The surface that this nanobody covered on bacterial ribosome-binding factor A comprised a helix, the exposed edge of a neighbouring β-strand and part of the sheet's face. CDR3 paired with the strand edge, while CDR2 and framework residues lay against the sheet. All structures and effects here were predicted, not measured, and real binding may differ.

Target sequence: MSFRIQKVNSLIKEQIAEILTRELNLKSGVFLTIVKVDTTKDLRYTRIFISVFPEGDRKYVLTALKNEKINIQKILHNKLHLKIMPKVIFKLDTTEAEADKIEKILRKIKKEDK

Starting binder sequence: EVQLAESGGGLVEPGGSLRLSCAASGRPISTFSMGWGRQAPGKQRELVATILINGRTAYVDSVKGRFTISRDNAKNTVYLQMNSLKPEDTAVYYCNAAKQYKNFFFIDSWGQGTQVTVSS

Here is the predicted structure of the unmutated complex.
């Protein structure tokens, strides 16, 4: 269990650095740190925890990642050749409670708008 | 490959100061961007300060103006001067070494941590 998850985390961590450097262009003065990579036990998702500096540019970076998510996912799939390829989710390296609150609000708004 | 050992943590009253040290071995820190993160009980680790290879520094808003990161490449050591400490600064503080590519940082290693407790 933990060995397979550790191997998947290591493979994604190794490749994500090259992919982001090549595929994502951040505006001058904005920095993105990959803090850790954590794959769920069912192998369905890999959470990539990021830190953004300055903090005021968090939304900018998350939007940039969202816009490239499909491309990043495709490149990972092609490079890793995993039988089951987890879906990549980018999460801010802040308190987990703050991220959950934002996600719950966004999901509620989407349900009401449809 | 690079080994990091933190020291200087302890118990301090609100408004007090601490100086953390991070001694590196195995590799020169001059080739890394260095940083400090912290982890409070039950929470995820968060980065709070970074010092780039070129000496430029960056801080999260919650510590800006109170914390100062510095490096001494000759001693292979990184420091975090923490002033005007608050109870919310209570955490285990970890030193990190990161590879830097353009605007991207990839954490290579973390130290074992040093406890900082701010309480009256």
């Amino acid at each position: 269990m933990s060995f397979r998850i550790q191997k998947v985390n290591s493979l994604i961590k190794e490749q994500i650095a090259e992919i982001l450097t090549r595929e994502l262009n951040l505006k001058s003065g904005v920095f993105l740190t990959i803090v850790k990579v954590d794959t769920t036990k069912d192998l369905r998702y890999t959470r990539i925890f990021i830190s953004v500096f300055p903090e005021g540019d968090r939304k900018y970076v998350l939007t940039a990642l969202k816009n490239e998510k499909i491309n990043i996912q495709k490149i990972l799939h092609n490079k890793l050749h995993l039988k089951i390829m987890p879906k990549v989710i980018f999460k801010l390296d802040t308190t987990e409670a703050e991220a959950d609150k934002i996600e719950k609000i966004l999901r509620k708004i989407k349900k009401e708008d449809k | 490959e690079v080994q990091l050992a933190e020291s200087g943590g302890g118990l301090v009253e609100p408004g007090g100061s601490l100086r953390l040290s991070c001694a590196a071995s195995g590799r020169p820190i001059s080739t890394f961007s260095m940083g400090w993160g912290r982890q409070a009980p039950g929470k995820q680790r968060e980065l709070v300060a970074t010092i780039l290879i070129n000496g430029r520094t960056a801080y999260v808003d919650s510590v800006k103006g109170r914390f100062t990161i510095s490096r001494d490449n000759a001693k292979n050591t990184v420091y975090l001067q923490m002033n005007s400490l608050k109870p919310e600064d209570t955490a285990v503080y970890y030193c990190n070494a990161a590879k830097q590519y353009k605007n991207f940082f990839f954490i290579d290693s973390w130290g074992q941590g040093t406890q900082v407790t701010v309480s009256s």

Numbering ran sequentially along each chain, without an antibody scheme. Each variant was made from, and compared with, the best binder so far, called the reference.

The first swap, p.Phe106Ile, replaced a CDR3 ring that touched target Ile16, Ala17 and Ile34. The variant was predicted to roughly keep the affinity of the starting design, which remained the reference. Isoleucine met target Lys13, Ala17 and Ile34, suggesting that the ring was dispensable.

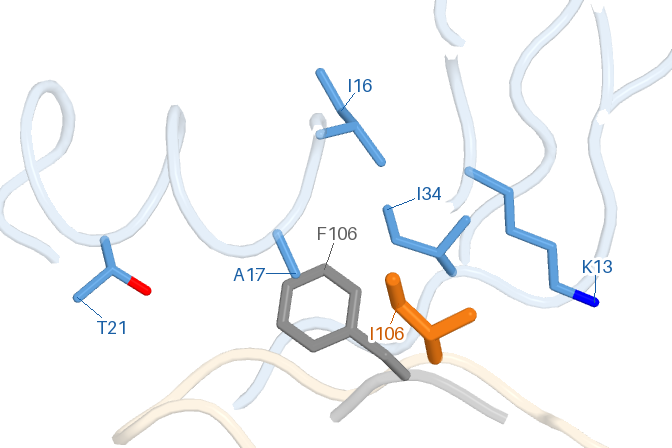
The p.Phe106Ile swap, old side chain gray and new orange, with target Lys13, Ala17 and Ile34 in blue. The close-ups each come from a single predicted structure, whose polar contacts are dashed; only those that persist from model to model count as bonds in the text.

In p.Tyr59Trp/p.Asn103Asp, the CDR2 tyrosine had grazed target Phe53, while the CDR3 asparagine had touched target Leu26 and Phe31 and hydrogen-bonded to the Val30 and Leu32 backbones. The predicted effect was much weaker binding. No reliable pose emerged; aspartate may have suffered from lacking a side-chain hydrogen-bond donor, but neither swap was isolated.

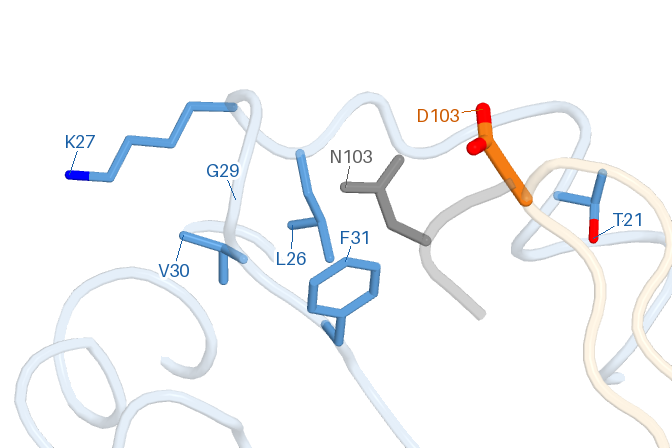
The p.Asn103Asp swap, overlaid on the earlier pose, near target Val30 and Phe31.

With p.Phe106Ser/p.Ile107Trp, the helix-facing ring changed alongside an isoleucine that touched target Thr33 and made backbone hydrogen bonds to target Lys13 and Ile34. Noted for this pair: weaker predicted affinity. The binder could not be placed with confidence, possibly because tryptophan crowded the strand.

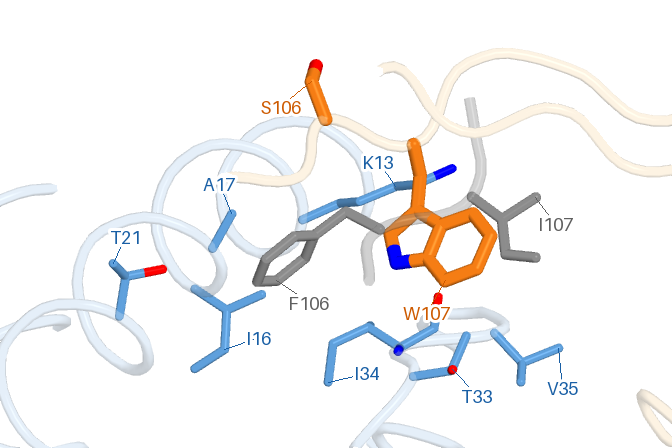
The p.Phe106Ser/p.Ile107Trp swaps, overlaid on the earlier pose, near target Ala17, Thr33 and Ile34.

The p.Phe105Ala swap removed a CDR3 ring lying against target Phe31 and Thr33. By the model's reckoning, this was a stronger binder, and it became the reference. Alanine kept the Phe31 contact and the backbone bonds to target Leu32 and Ile34, while binder Thr50 reached target Phe53. Less bulk probably let the surfaces settle together.

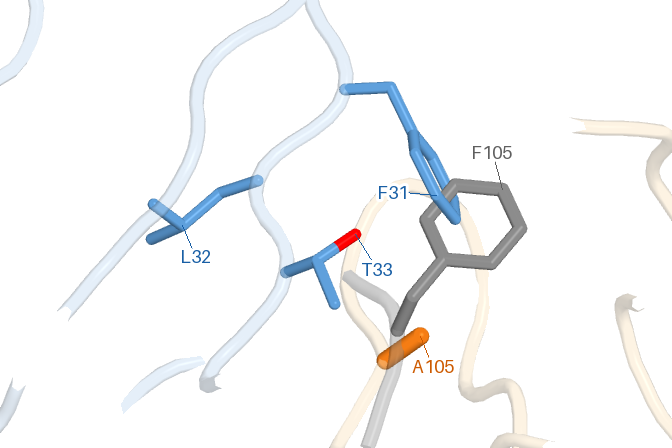
The p.Phe105Ala swap beside target Phe31, Leu32 and Thr33.

In p.Asn103Arg, the outgoing side chain had hydrogen-bonded to the backbone of target Val30. This binder was expected to hold about as avidly as the reference, and was not kept. Arginine bonded to the backbones of target Leu26 and Lys27 instead, apparently an even trade.

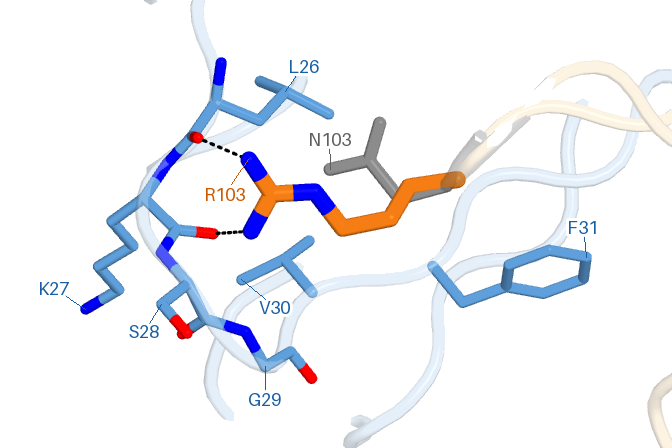
The p.Asn103Arg swap beside target Leu26, Lys27 and Val30.

The pair p.Ser33Pro/p.Leu52Val altered a CDR1 serine that skimmed target Phe31 and a CDR2 leucine resting on it. The variant was predicted to lose much affinity. Valine still touched Phe31, but proline made no lasting contact and binder Thr50 left target Phe53. These small changes did not explain so large a loss.

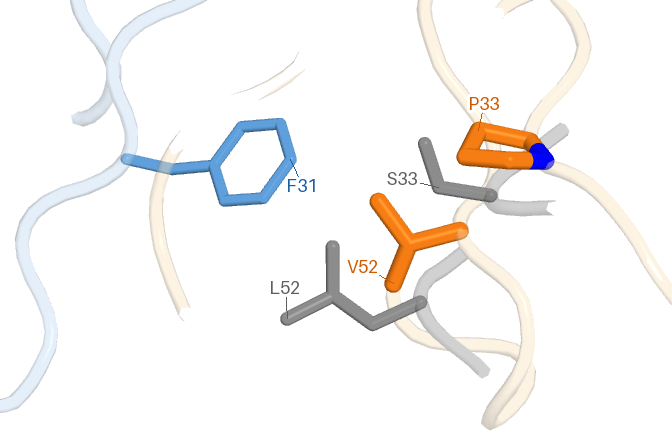
The p.Ser33Pro/p.Leu52Val swaps around target Phe31.

For p.Arg56Trp/p.Ala105Tyr, the CDR2 arginine had no consistent partner, and the alanine sat against target Phe31. The expected effect was far weaker binding. Tryptophan only brushed Phe31, while tyrosine touched target Phe31 and Thr33 as the original phenylalanine had. Restored bulk plausibly hurt, though tryptophan may have contributed.

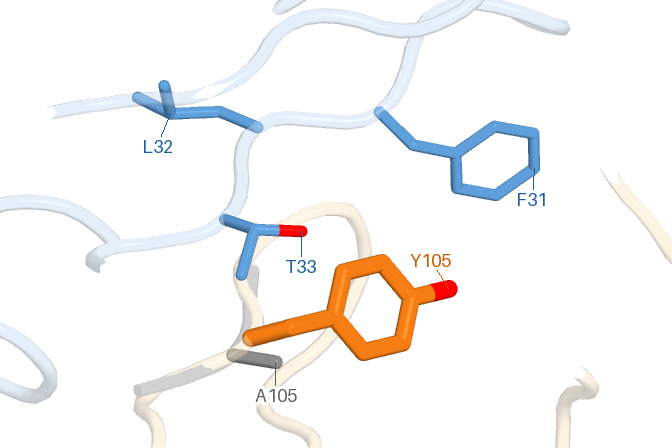
The p.Ala105Tyr swap beside target Phe31 and Thr33.

In p.Phe104Val/p.Ile107Gly, the CDR3 ring had nestled among target Leu20, Thr21, Leu24, Leu26 and Leu32, and the isoleucine against target Thr33 and Val35. Noted here: sharply reduced computed affinity. Valine touched target Ala17 and Leu20, glycine kept only its backbone pairing, and binder Leu47 left target Thr33. Either loss of side-chain bulk could have been responsible.

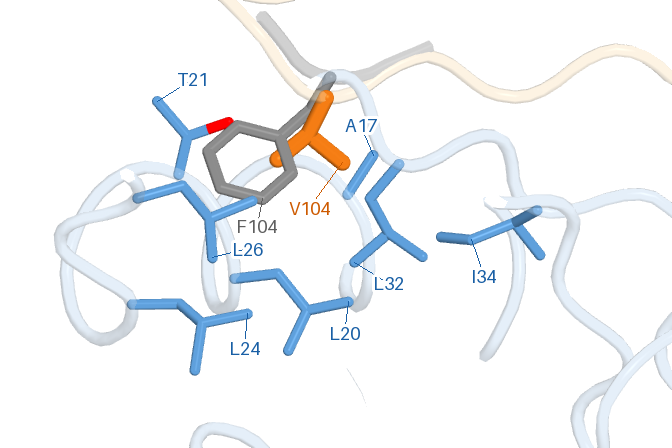
The p.Phe104Val swap among target Ala17, Leu20, Leu24 and Leu26.

The single swap p.Ile107Tyr replaced the same isoleucine over target Thr33 and Val35. The model reckoned this a far weaker binder. It gave no dependable pose, and a long, rigid ring may simply not have fitted.

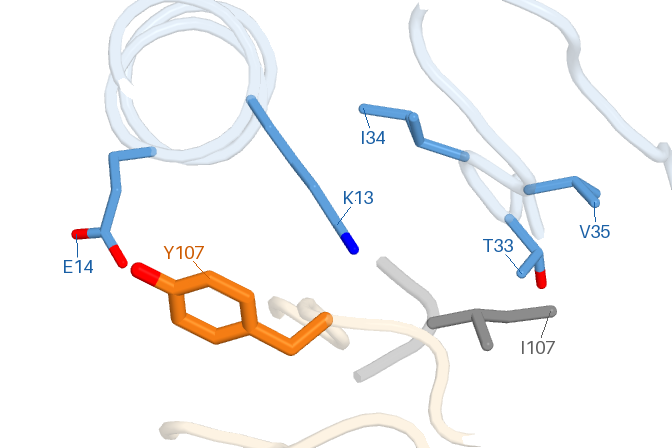
The p.Ile107Tyr swap, overlaid on the earlier pose, near target Thr33 and Val35.

Next, p.Phe104Val alone removed the ring from the target's leucine-rich patch. This binder was expected to bind more avidly, and became the reference. Valine touched target Ala17, Leu20 and Leu32, and binder Phe106 gained target Glu14. A compact hydrophobe seemed to sit better between helix and strand, implicating glycine in the earlier pair's loss.

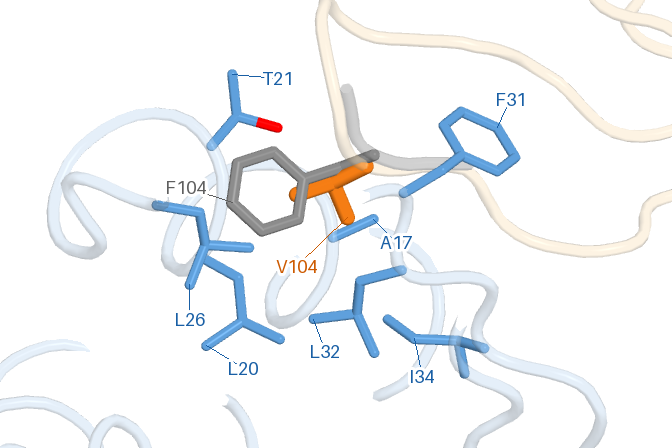
The p.Phe104Val swap beside target Ala17, Leu20 and Leu32.

With p.Ala105Ser/p.Ile107Glu, polar groups replaced an alanine on target Phe31 and an isoleucine on target Thr33 and Val35. The variant was predicted to lose a great deal of affinity. Serine traded Phe31 for a hydrogen bond to Thr33, glutamate still touched Val35, and framework Leu47 lost target Thr33, Val35 and Ser51. Polarity probably disrupted this packing cluster.

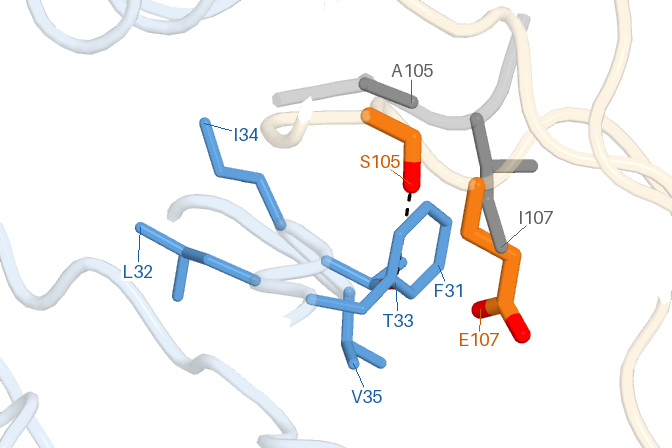
The p.Ala105Ser/p.Ile107Glu swaps along target Phe31 to Val35.

The pair p.Ala105Phe/p.Ile107Leu changed the same residues facing target Phe31, Thr33 and Val35. The modelled effect was much weaker binding. No trustworthy pose resulted; phenylalanine had already seemed less suitable than alanine, and leucine's share was unknown.

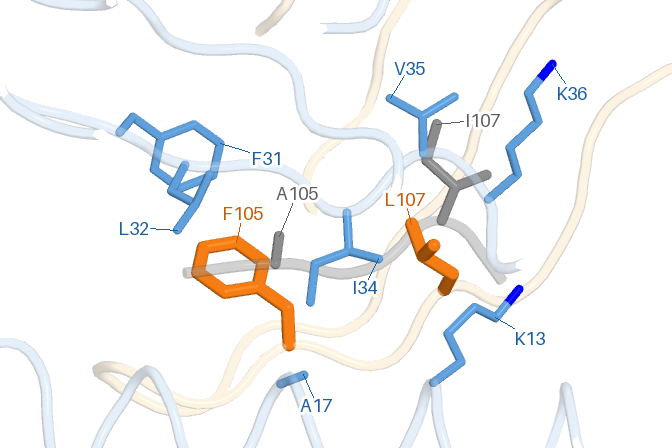
The p.Ala105Phe/p.Ile107Leu swaps, overlaid on the earlier pose, near target Phe31 and Val35.

In p.Ser33Tyr/p.Ile107Leu, the serine had scarcely reached target Phe31, while the isoleucine covered target Thr33 and Val35. Noted for this pair: greatly weakened predicted affinity. Placement was again uncertain, leaving no contacts to distinguish crowding by tyrosine from leucine's different branching.

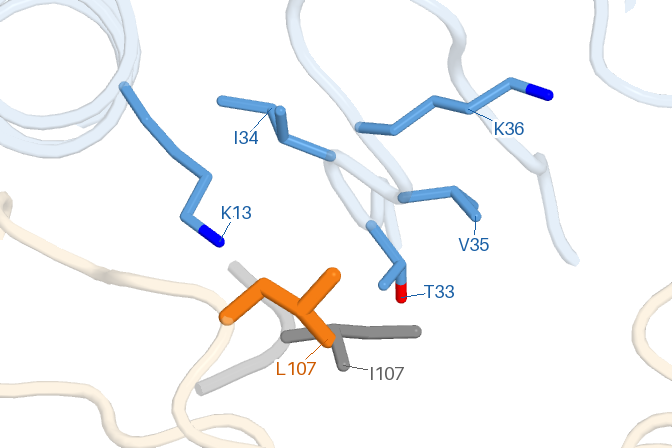
The p.Ile107Leu swap, overlaid on the earlier pose, near target Thr33 and Val35.

The p.Arg56Lys swap replaced an arginine that by now touched target Gly29 and hydrogen-bonded to its backbone. By the model's reckoning, this was about as good a binder as the reference, which stayed. Lysine found no stable partner, so that bond was probably worth little.

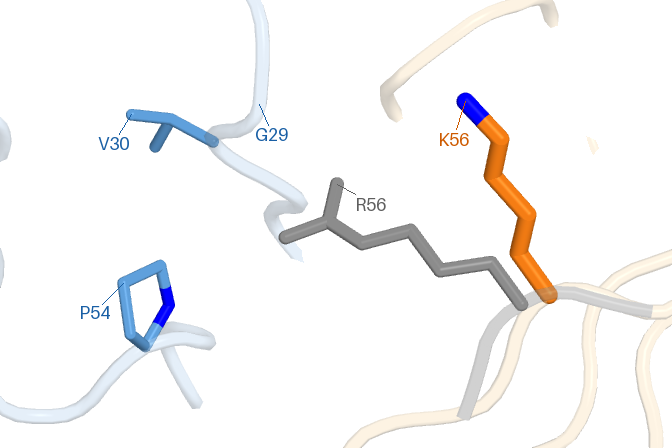
The p.Arg56Lys swap near target Gly29, Val30 and Pro54.

Then p.Ile107Glu alone put a charge where isoleucine had covered target Thr33 and Val35. This binder was expected to bind far less avidly. The pose shifted, glutamate retained only its backbone bond to target Ile34, and binder Leu47 again lost its sheet contacts. The carboxylate apparently broke up the cluster without help from serine.

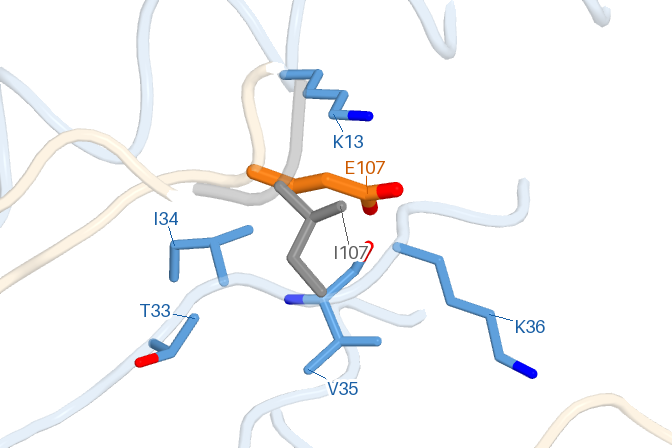
The p.Ile107Glu swap beside target Thr33, Ile34 and Val35.

In p.Ala105Gly/p.Ile107Leu, the methyl on target Phe31 was removed and the side chain over target Thr33 and Val35 reshaped. The variant was predicted to lose much affinity. Strand pairing survived, but glycine lost Phe31, leucine lost Thr33, and binder Leu47 moved from target Val35 and Ser51 to Phe53. Either swap might have loosened the fit.

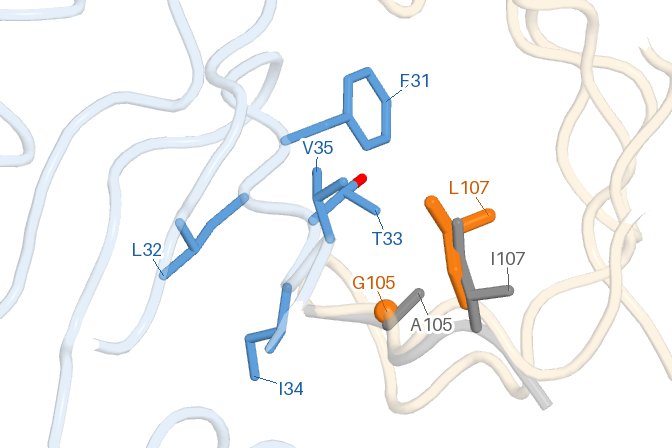
The p.Ala105Gly/p.Ile107Leu swaps along target Phe31 to Val35.

The p.Phe106Glu swap replaced a ring touching target Lys13, Glu14, Ala17 and Ile34. Binding was predicted to be neither clearly stronger nor weaker, and the reference stood. Glutamate lay against Lys13 and Ile34, suggesting a site open enough to tolerate charge.

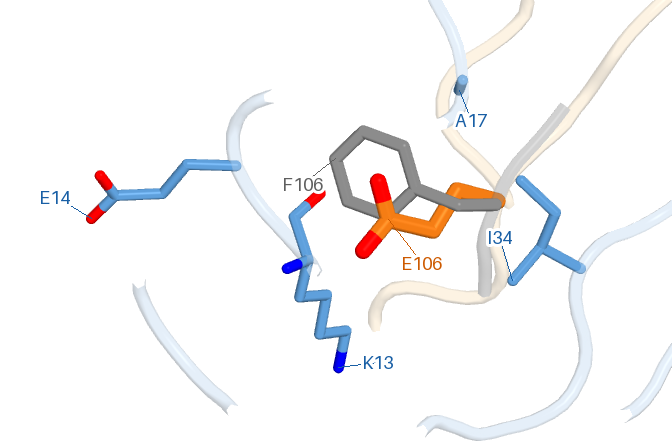
The p.Phe106Glu swap beside target Lys13, Glu14 and Ile34.

With p.Phe106Gln, a neutral amide replaced that ring between the target's helix and Ile34. Noted here: computed affinity about unchanged, reference retained. Glutamine touched only Ile34, and binder Ile107 lost its backbone bond to target Lys13, so these helix contacts seemed to matter little.

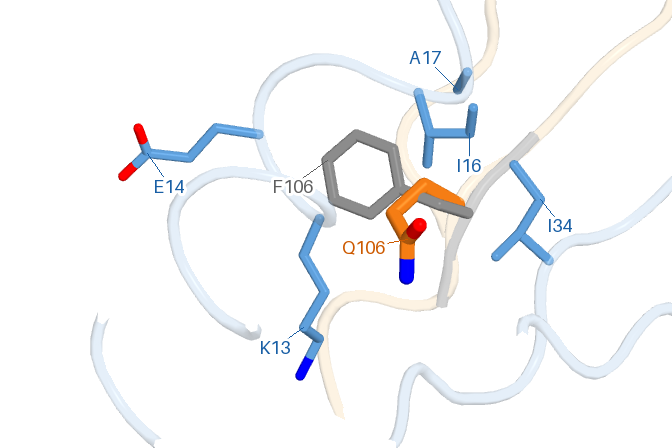
The p.Phe106Gln swap beside target Lys13, Ala17 and Ile34.

In p.Ala58Leu/p.Phe106Val, the CDR2 alanine had touched target Phe53, and the ring target Lys13, Glu14, Ala17 and Ile34. The model reckoned this a stronger binder, and both swaps were kept. Leucine spanned target Phe31 and Phe53, while valine retained all the ring's partners but Glu14. Given the tolerance at binder position 106, leucine's added hydrophobic contact was a plausible cause, though neither swap was tested alone.

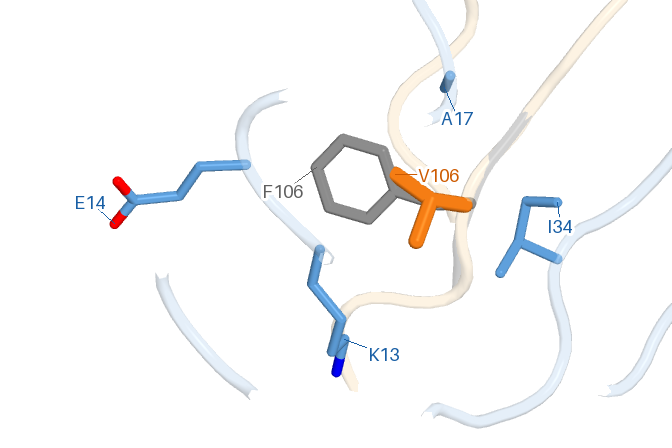
The p.Phe106Val swap beside target Lys13, Ala17 and Ile34.

The best design overall was p.Ala58Leu/p.Phe104Val/p.Phe105Ala/p.Phe106Val, predicted to bind far better than the start, with a confidently modelled interface.

Final binder sequence: EVQLAESGGGLVEPGGSLRLSCAASGRPISTFSMGWGRQAPGKQRELVATILINGRTLYVDSVKGRFTISRDNAKNTVYLQMNSLKPEDTAVYYCNAAKQYKNVAVIDSWGQGTQVTVSS

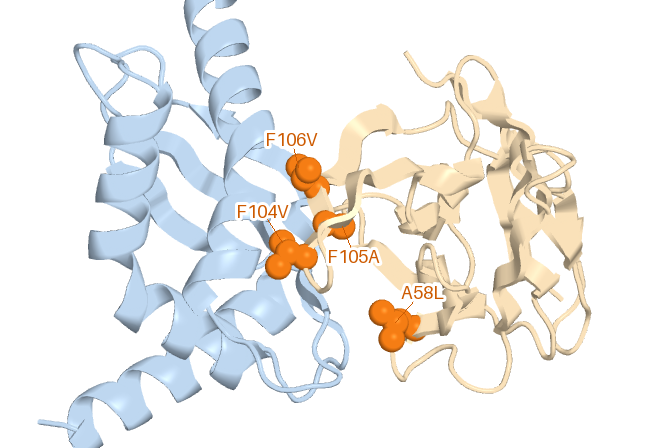
The final complex, target pale blue and binder pale orange, with changed side chains as orange spheres.

The predictions favored a CDR3 that paired its backbone with target Leu32 and Ile34 through binder positions 103, 105 and 107 and carried compact side chains: valine at 104, alanine at 105 and isoleucine at 107, with framework Leu47 also packing on the sheet. Binder position 103 accepted either hydrogen-bond donor tried, asparagine or arginine, and 106 tolerated hydrophobic, polar and acidic residues. Leucine at binder position 58, covering target Phe31 and Phe53, was favored together with valine at 106. The things to avoid were aromatic bulk at binder positions 104 and 105 and, above all, replacing binder Ile107: tyrosine and glutamate were each strongly disfavored alone, and every pair that altered it also lost predicted affinity.